# A minibinder against a Streptomycetaceae winged helix-turn-helix regulator

Target, a winged helix-turn-helix transcriptional regulator: MSQSDEIGRSANRDPHPEAGANECRYLQSIHDLRHLLNGEWVWDVFVSLRSGPLQYTGILAAIRERSLENGWPGRNHTYLQDSTLNRTLRRLEEAELVDRLREDSFPYRTTYWLTPPAEQLLAAAMPFVEWAEEHSGLLDRTRRRRGGGRTGL

Starting binder, 90 residues: MSEEDDENYTPELQAELERLADEIRARARAIRDEALASPDYDEEEYDRIFDALYDEAVARMAEIVSQHGATVNILRYASPVVYDYYPPRR

Backbone model:
């Protein structure tokens, strides 16, 4: 009865619950981040608040100005609607990525700022930005395909 | 620097805006209470309802400001009146 016959190099490896658990944690974390950061304008809000607190109208103006100046090719929308910013800010507040201070009486002026976890996300995103710059050809092609590729009939 | 806002922001204009804000806030609160009482409320439907109320608030505040000949950034006022009651995401 030879051990090397059928299982010879059998990867009767150690049980790998830790390897499987690591893969599950990786996937759970990626899915959680995708949901947490869902929203076309989430990163625009983060960048607008990176330099300090702003009132609602300051965030809106900063985002609209950058969009007009840069165009942001490949984006579904290039003009931020008031209602979209409002819902985005409320969801980011619920997610503890943005805090606010609202005055107690009319006109209820409200100032927003990034929480420490959101500041850390901005910093942690730099490797993704570097990856994107290194793969600009791939990303350019992806944008063109989404842009509606109805050519070639 | 120059926050050129609130020209002709008289006590009469403020009082009228406050009455409208009180009406809109009461409606936003009622909508939130209805959403939270529903065991399976539809987040996208309530997004549309809240957005519509906000658009109404902005339009009505703009009309009041115009009737007073004032220059006021009403977006600063309308946002908390409505979206303070935006229900949490499930």
């Amino acid at each position: 009865m030879s051990q090397s016959d059928e299982i010879g190099r059998s990867a009767n490896r150690d049980p790998h619950p830790e390897a499987g658990a690591n893969e599950c944690r990786y996937l759970q974390s990626i899915h959680d981040l995708r949901h947490l950061l869902n929203g076309e304008w989430v990163w625009d809000v983060f960048v607008s608040l990176r330099s300090g607190p702003l009132q609602y109208t300051g965030i809106l103006a900063a985002i609209r100005e950058r969009s007009l100046e840069n165009g942001w090719p490949g984006r579904n929308h290039t003009y931020l609607q008031d209602s979209t910013l409002n819902r985005t800010l409320r969801r980011l507040e619920e997610a503890e990525l943005v805090d606010r201070l609202r005055e107690d009486s009319f006109p209820y002026r409200t100032t927003y700022w990034l929480t420490p976890p959101a500041e850390q996300l901005l910093a942690a995103a730099m490797p993704f930005v570097e990856w994107a710059e290194e793969h600009s050809g791939l990303l350019d092609r992806t944008r063109r395909r989404r842009g509606g590729g109805r050519t070639g009939l | 620097m120059s926050e050129e806002d609130d020209e002709n922001y008289t006590p009469e204009l403020q009082a009228e805006l406050e009455r409208l804000a009180d009406e809109i806030r009461a409606r936003a609160r009622a909508i939130r209470d209805e959403a939270l009482a529903s065991p399976d409320y539809d987040e996208e439907e309530y997004d549309r309802i809240f957005d519509a109320l906000y658009d109404e608030a902005v339009a009505r505040m703009a009309e009041i400001v115009s009737q007073h000949g004032a220059t006021v950034n009403i977006l600063r006022y309308a946002s908390p009146v409505v979206y303070d009651y935006y229900p949490p995401r499930r």

The site spanned a target helix bearing Arg87, Arg90 and Arg91, a strand bearing Arg100 and Arg102, and a loop running from Phe106 to Arg109. Binder helix 2 lay against the loop, helix 3 met the target helix, and helix 4 reached across all three. Structures and mutation effects alike came from prediction, not measurement. Each variant was compared with the reference, the best design up to that point.

## The target's aromatic loop and basic helix

Leu17Asp + Tyr54Trp underperformed badly in silico, and no reliable pose emerged. Binder Leu17 had packed on target Phe106, and binder Tyr54 on target Asp82. A carboxylate against an aromatic ring or a bulkier side chain at 54 could each have been responsible.

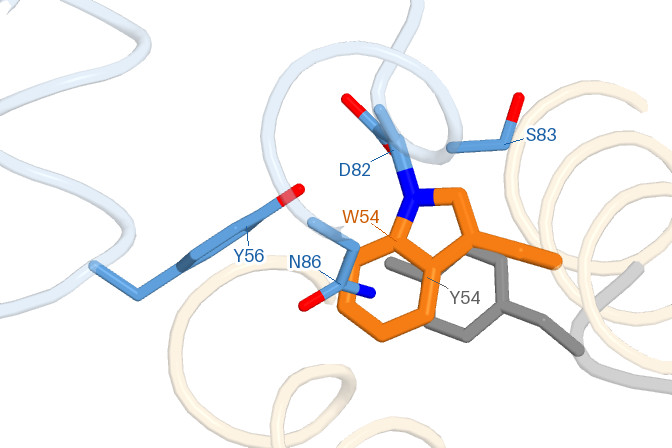
Tyr54Trp near target Tyr56, Asp82, Ser83 and Asn86, with the old side chain gray, the new one orange and target residues blue. The close-ups each come from a single predicted structure, whose polar contacts are dashed; some don't hold up in repeat predictions, and the text doesn't count them.

Glu18Ile + Pro88Asn left predicted binding about the same. Ile18 rested on target Phe106 as the glutamate had, and Asn88 drew closer to target Glu94. Binder Arg25 lost its hydrogen bond to target Tyr108, suggesting that bond was dispensable.

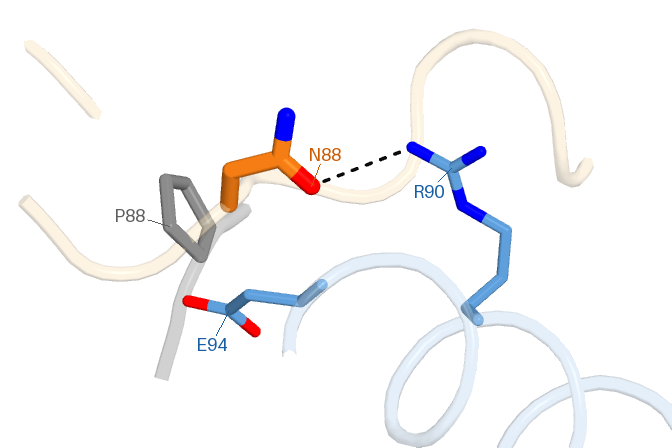
Pro88Asn with target Arg90 and Glu94.

With Asp6Ser + Tyr86His, predicted binding was weaker. Binder Asp6 had only grazed target Arg109, whereas Tyr86 had packed on target Arg87 and Arg90 and hydrogen-bonded to Arg91. The shorter histidine kept the Arg87 packing and made a backbone hydrogen bond to Arg90, but lost Arg91, a plausible cause of the decline.

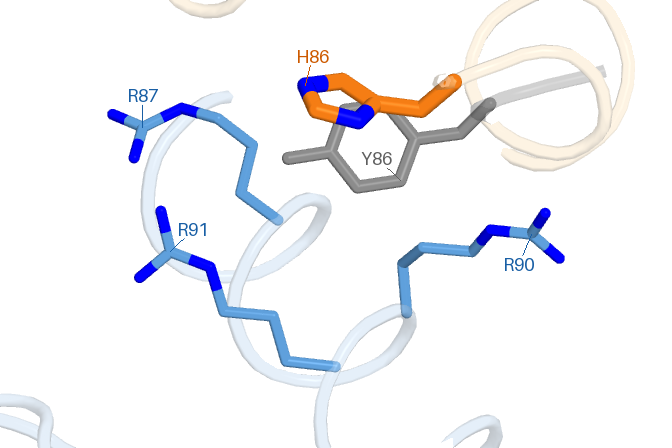
Tyr86His among target Arg87, Arg90 and Arg91.

## Binder helix 4 and its surroundings

Arg76Asn + Asp84Gln underperformed the reference in silico. Asn76 traded a like-charge approach to target Arg109 for hydrogen bonds with target Gln55, Tyr56 and Thr57. Neutral Gln84, however, gave up the salt bridges to target Arg100 and Arg102, a loss that may have outweighed those gains.

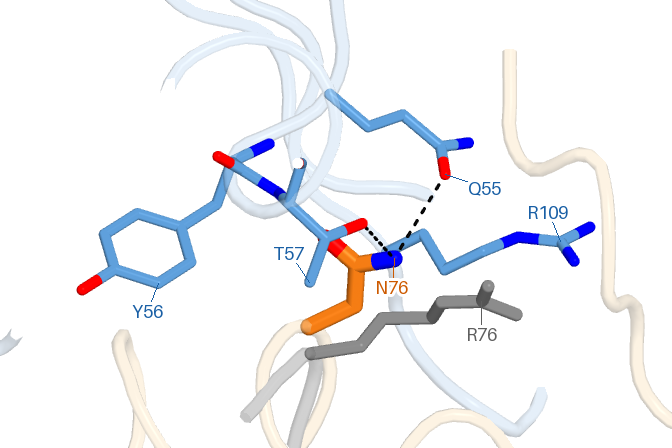
Arg76Asn with target Gln55, Tyr56, Thr57 and Arg109.

Predicted binding fell with Glu3Met + Ala21Pro. Binder position 3 had no stable target contact before or after. Ala21 had packed on target Phe106, and proline, which tends to distort a helix, did not. Binder Pro80 and Val81 also left target Tyr108, consistent with a wider disturbance.

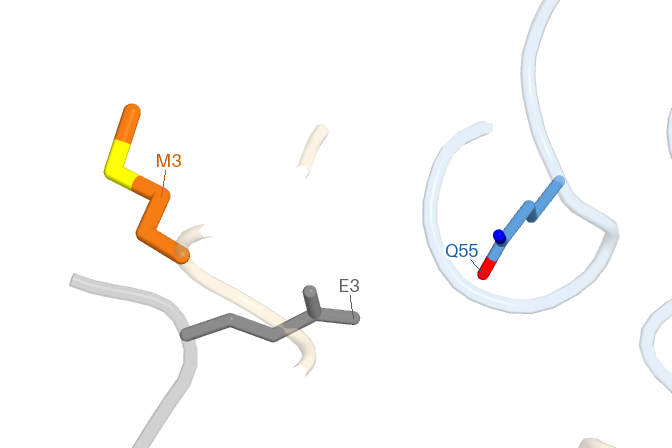
Glu3Met and target Gln55.

Tyr83Ser + Pro88Asn made predicted binding far weaker, leaving the pose uncertain. Because Pro88Asn had been tolerated earlier, the likelier cause was removal of the binder's Tyr83 ring, which had packed on target Asn86 and Arg87.

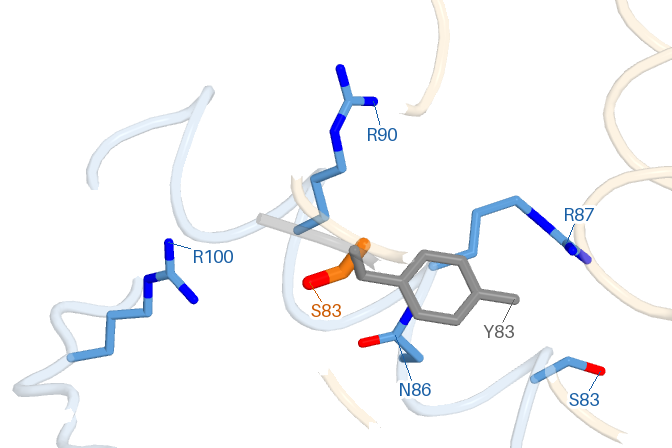
Tyr83Ser with target Ser83, Asn86, Arg87, Arg90 and Arg100.

Asp51Met + Asp84Trp underperformed by a wide margin in silico and could not be placed reliably. Binder Asp51 had formed a salt bridge with target Arg87, and Asp84 with target Arg100 and Arg102. Both acids became larger hydrophobic residues, so lost charge and added bulk could not be separated.

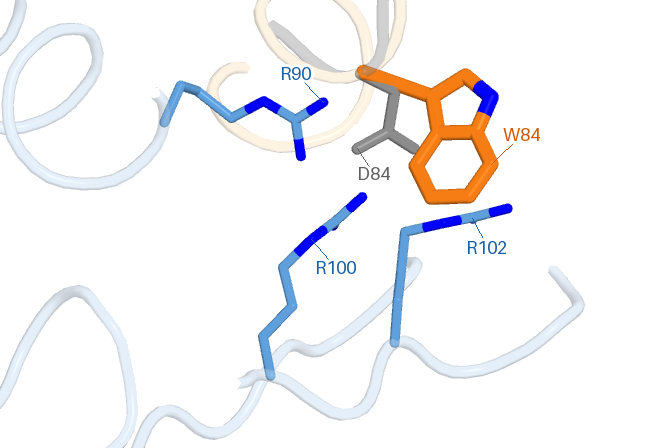
Asp84Trp, laid onto the earlier design's pose, with target Arg90, Arg100 and Arg102.

For Asp84Asn + Arg89Gly, predicted binding was much weaker, with no dependable pose. Asparagine kept aspartate's shape without its charge, again suggesting that the target's arginines favored an acid at binder position 84. Glycine may also have mattered, by loosening the tail where binder Arg89 had packed on target Arg91.

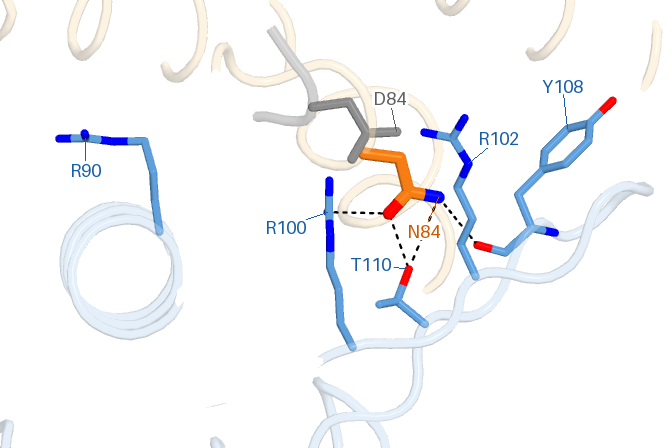
Asp84Asn with target Arg90, Arg100, Arg102, Tyr108 and Thr110.

Asp6Gly + Ser79Lys fell far short of the reference in silico, and its placement was unresolved. Binder Asp6 had been peripheral, while Ser79 had hydrogen-bonded to target Asn86. A long, positive lysine probably fitted poorly on this basic surface, though glycine could also have destabilized helix 1.

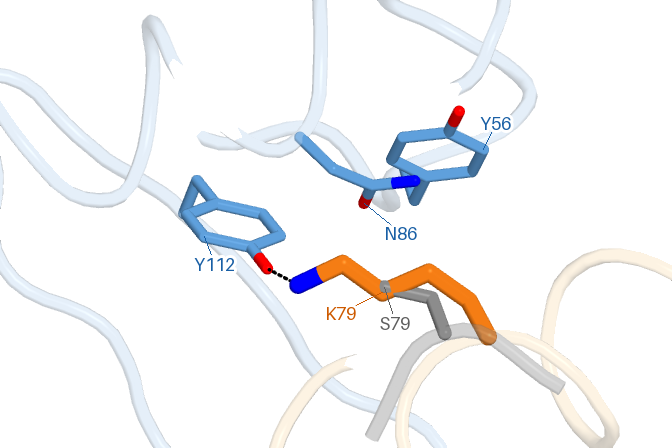
Ser79Lys with target Tyr56, Asn86 and Tyr112.

Glu34Ala + Arg76Asp outperformed the reference by a large margin in silico. Binder position 34 made no lasting target contact in either form. Asp76 removed the positive charge beside target Arg109 and hydrogen-bonded to the backbone of target Thr110. Binder Asn73 gained a hydrogen bond to target Thr57, and binder Tyr9 settled on target Phe106 as Glu18 and Ala21 left it. The charge reversal was the likelier driver, although it was not tested alone. Both mutations were carried forward in the new reference.

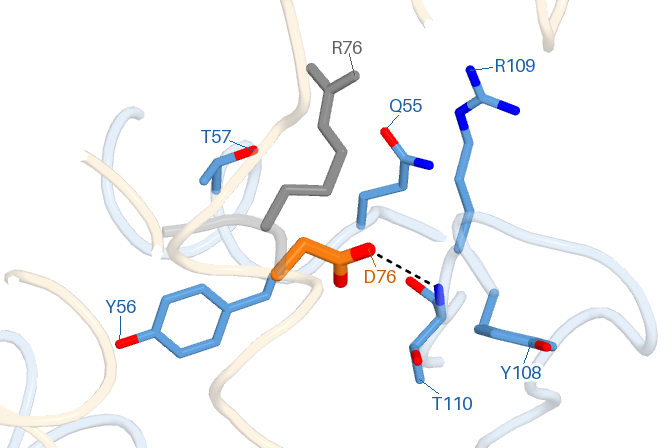
Arg76Asp with target Gln55, Tyr56, Thr57, Tyr108, Arg109 and Thr110.

## Around target Arg87 and Arg91

Tyr83Asn + Tyr86Gln weakened predicted binding. The binder's tyrosines had together covered target Asn86, Arg87, Arg90 and Arg91. Both replacements packed on Arg90, and Asn83 hydrogen-bonded to Asn86, but neither held Arg87 or Arg91. Binder Asp47 also lost its salt bridge to Arg87. Amides apparently could not replace broad rings lying against arginine side chains.

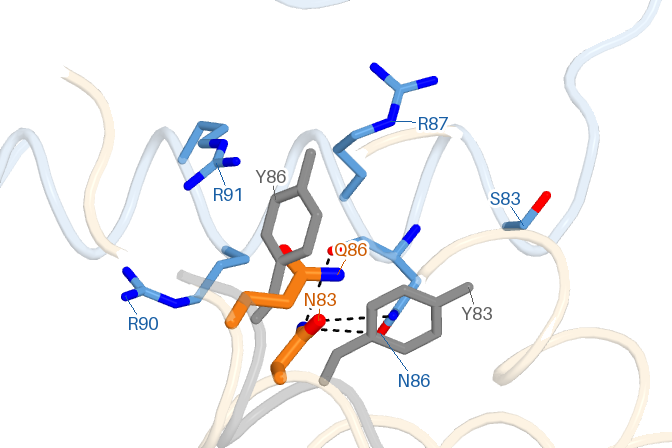
Tyr83Asn + Tyr86Gln with target Ser83, Asn86, Arg87, Arg90 and Arg91.

Predicted binding was stronger with Ala37Glu + Asp51Ala. Binder position 37 stayed off the interface, while Ala51 gave up the salt bridge to target Arg87 and only brushed target Ser83. Elsewhere, binder Glu43 gained a salt bridge to target Arg91, and Asn73 packed on target Thr57. The mutated residues' own contacts did not explain the gain, but the Asp51 bridge was evidently expendable. This variant became the reference, keeping both mutations.

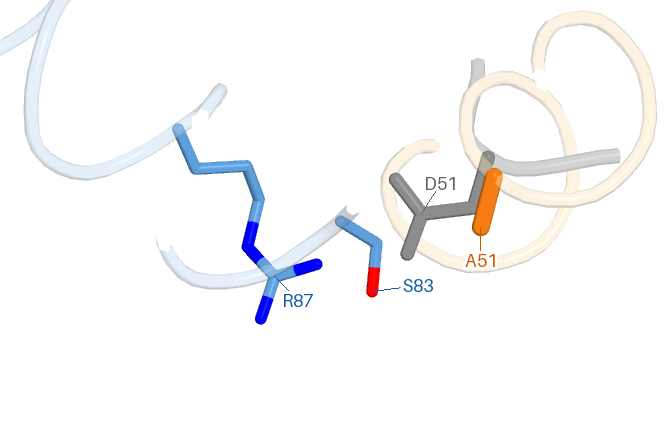
Asp51Ala with target Ser83 and Arg87.

Gln14Glu + Arg89Glu performed on a par with the reference in silico. Glu14 stayed on target Phe106 and added a hydrogen bond to target Tyr108. Glu89 replaced a like-charge approach to target Arg91 with a salt bridge, but lost the hydrogen bond to the backbone of target His35. These effects may have cancelled, and the reference was kept.

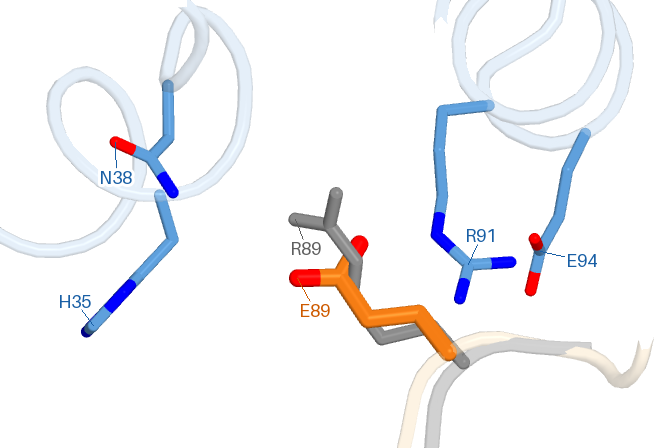
Arg89Glu with target His35, Asn38, Arg91 and Glu94.

Tyr9Val + Arg89Glu made little difference to predicted binding. Val9 kept target Phe106 but lost Pro107, which binder Val72 now touched. Glu89 packed on target Arg91 without a salt bridge this time, and retained the backbone hydrogen bond to target Glu94. The charge at binder position 89 seemed to matter little.

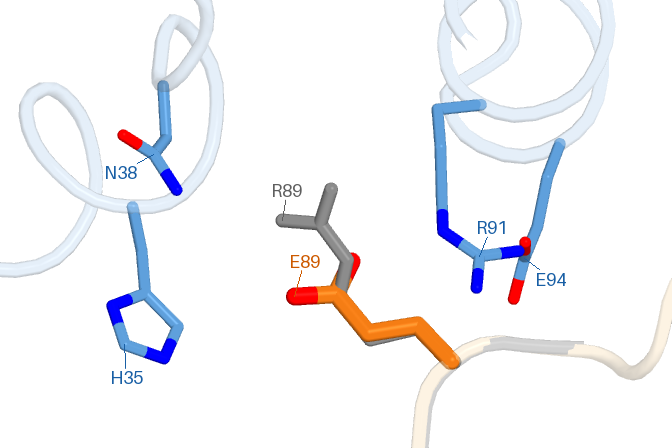
Arg89Glu, from the variant carrying Tyr9Val, with target His35, Asn38, Arg91 and Glu94.

## Binder helices 2 and 4

Glu18Asp + Ser79Asn underperformed in silico and adopted a different pose. Binder Glu18 had packed on target Tyr108, while Ser79 had sat against target Tyr56 and hydrogen-bonded to Asn86 and Arg90. Asp18 now met target Gln81 and Ser83, and Asn79 met target Arg102, Tyr108 and Thr110. As with lysine, a larger residue at 79 may not have fitted the serine's place, though Glu18Asp could have contributed.

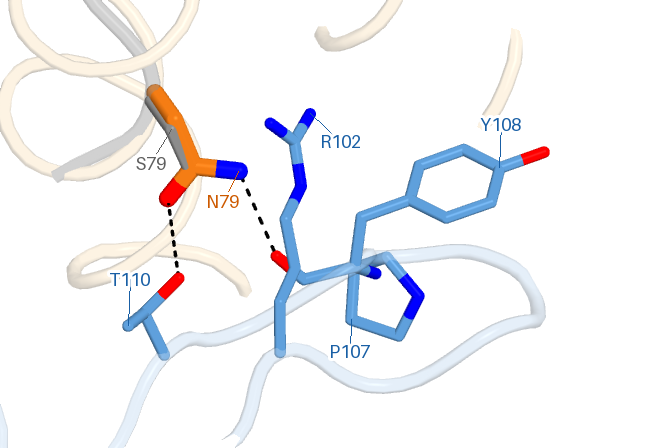
Ser79Asn with target Arg102, Pro107, Tyr108 and Thr110, the old binder laid onto the new pose.

## The whole interface

The best design carried Glu34Ala + Ala37Glu + Asp51Ala + Arg76Asp. Its interface was confidently modelled, and it far outperformed the starting binder in silico.

Final binder: MSEEDDENYTPELQAELERLADEIRARARAIRDAALESPDYDEEEYDRIFAALYDEAVARMAEIVSQHGATVNILDYASPVVYDYYPPRR

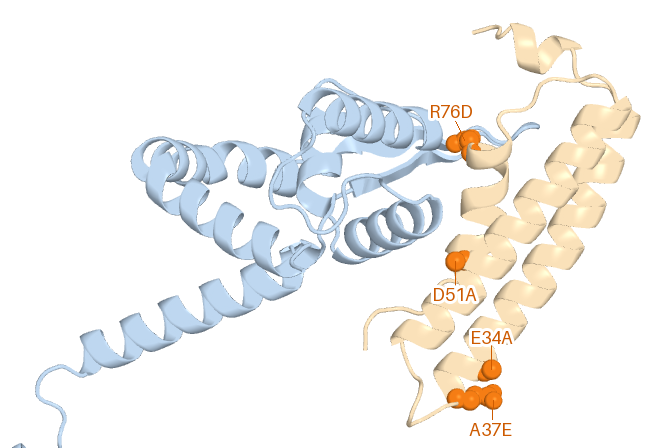
The final complex, with the target pale blue, the binder pale orange and side chains that differ from the start as orange spheres.

Because mutations came in pairs, the preferences at individual positions remained inferences. The predictions favored a binder that met this arginine-rich target with well-placed acids: Asp76 by target Gln55 and Thr110, Asp84 between target Arg90 and Arg100, and Glu43 and Asp47 facing target Arg91 and Arg87. They also favored aromatic rings at binder positions 83 and 86 along the target helix, a small hydrogen-bonding serine at 79, and nonpolar packing from Leu17 and Tyr77 on target Phe106. Alanine sufficed at binder position 51, while 9, 14, 88 and 89 tolerated change. The features to avoid were a positive charge at binder position 76, a neutral residue at 84, extra bulk at 79, loss of either ring at 83 or 86, and probably a charge at 17 or proline within helix 2.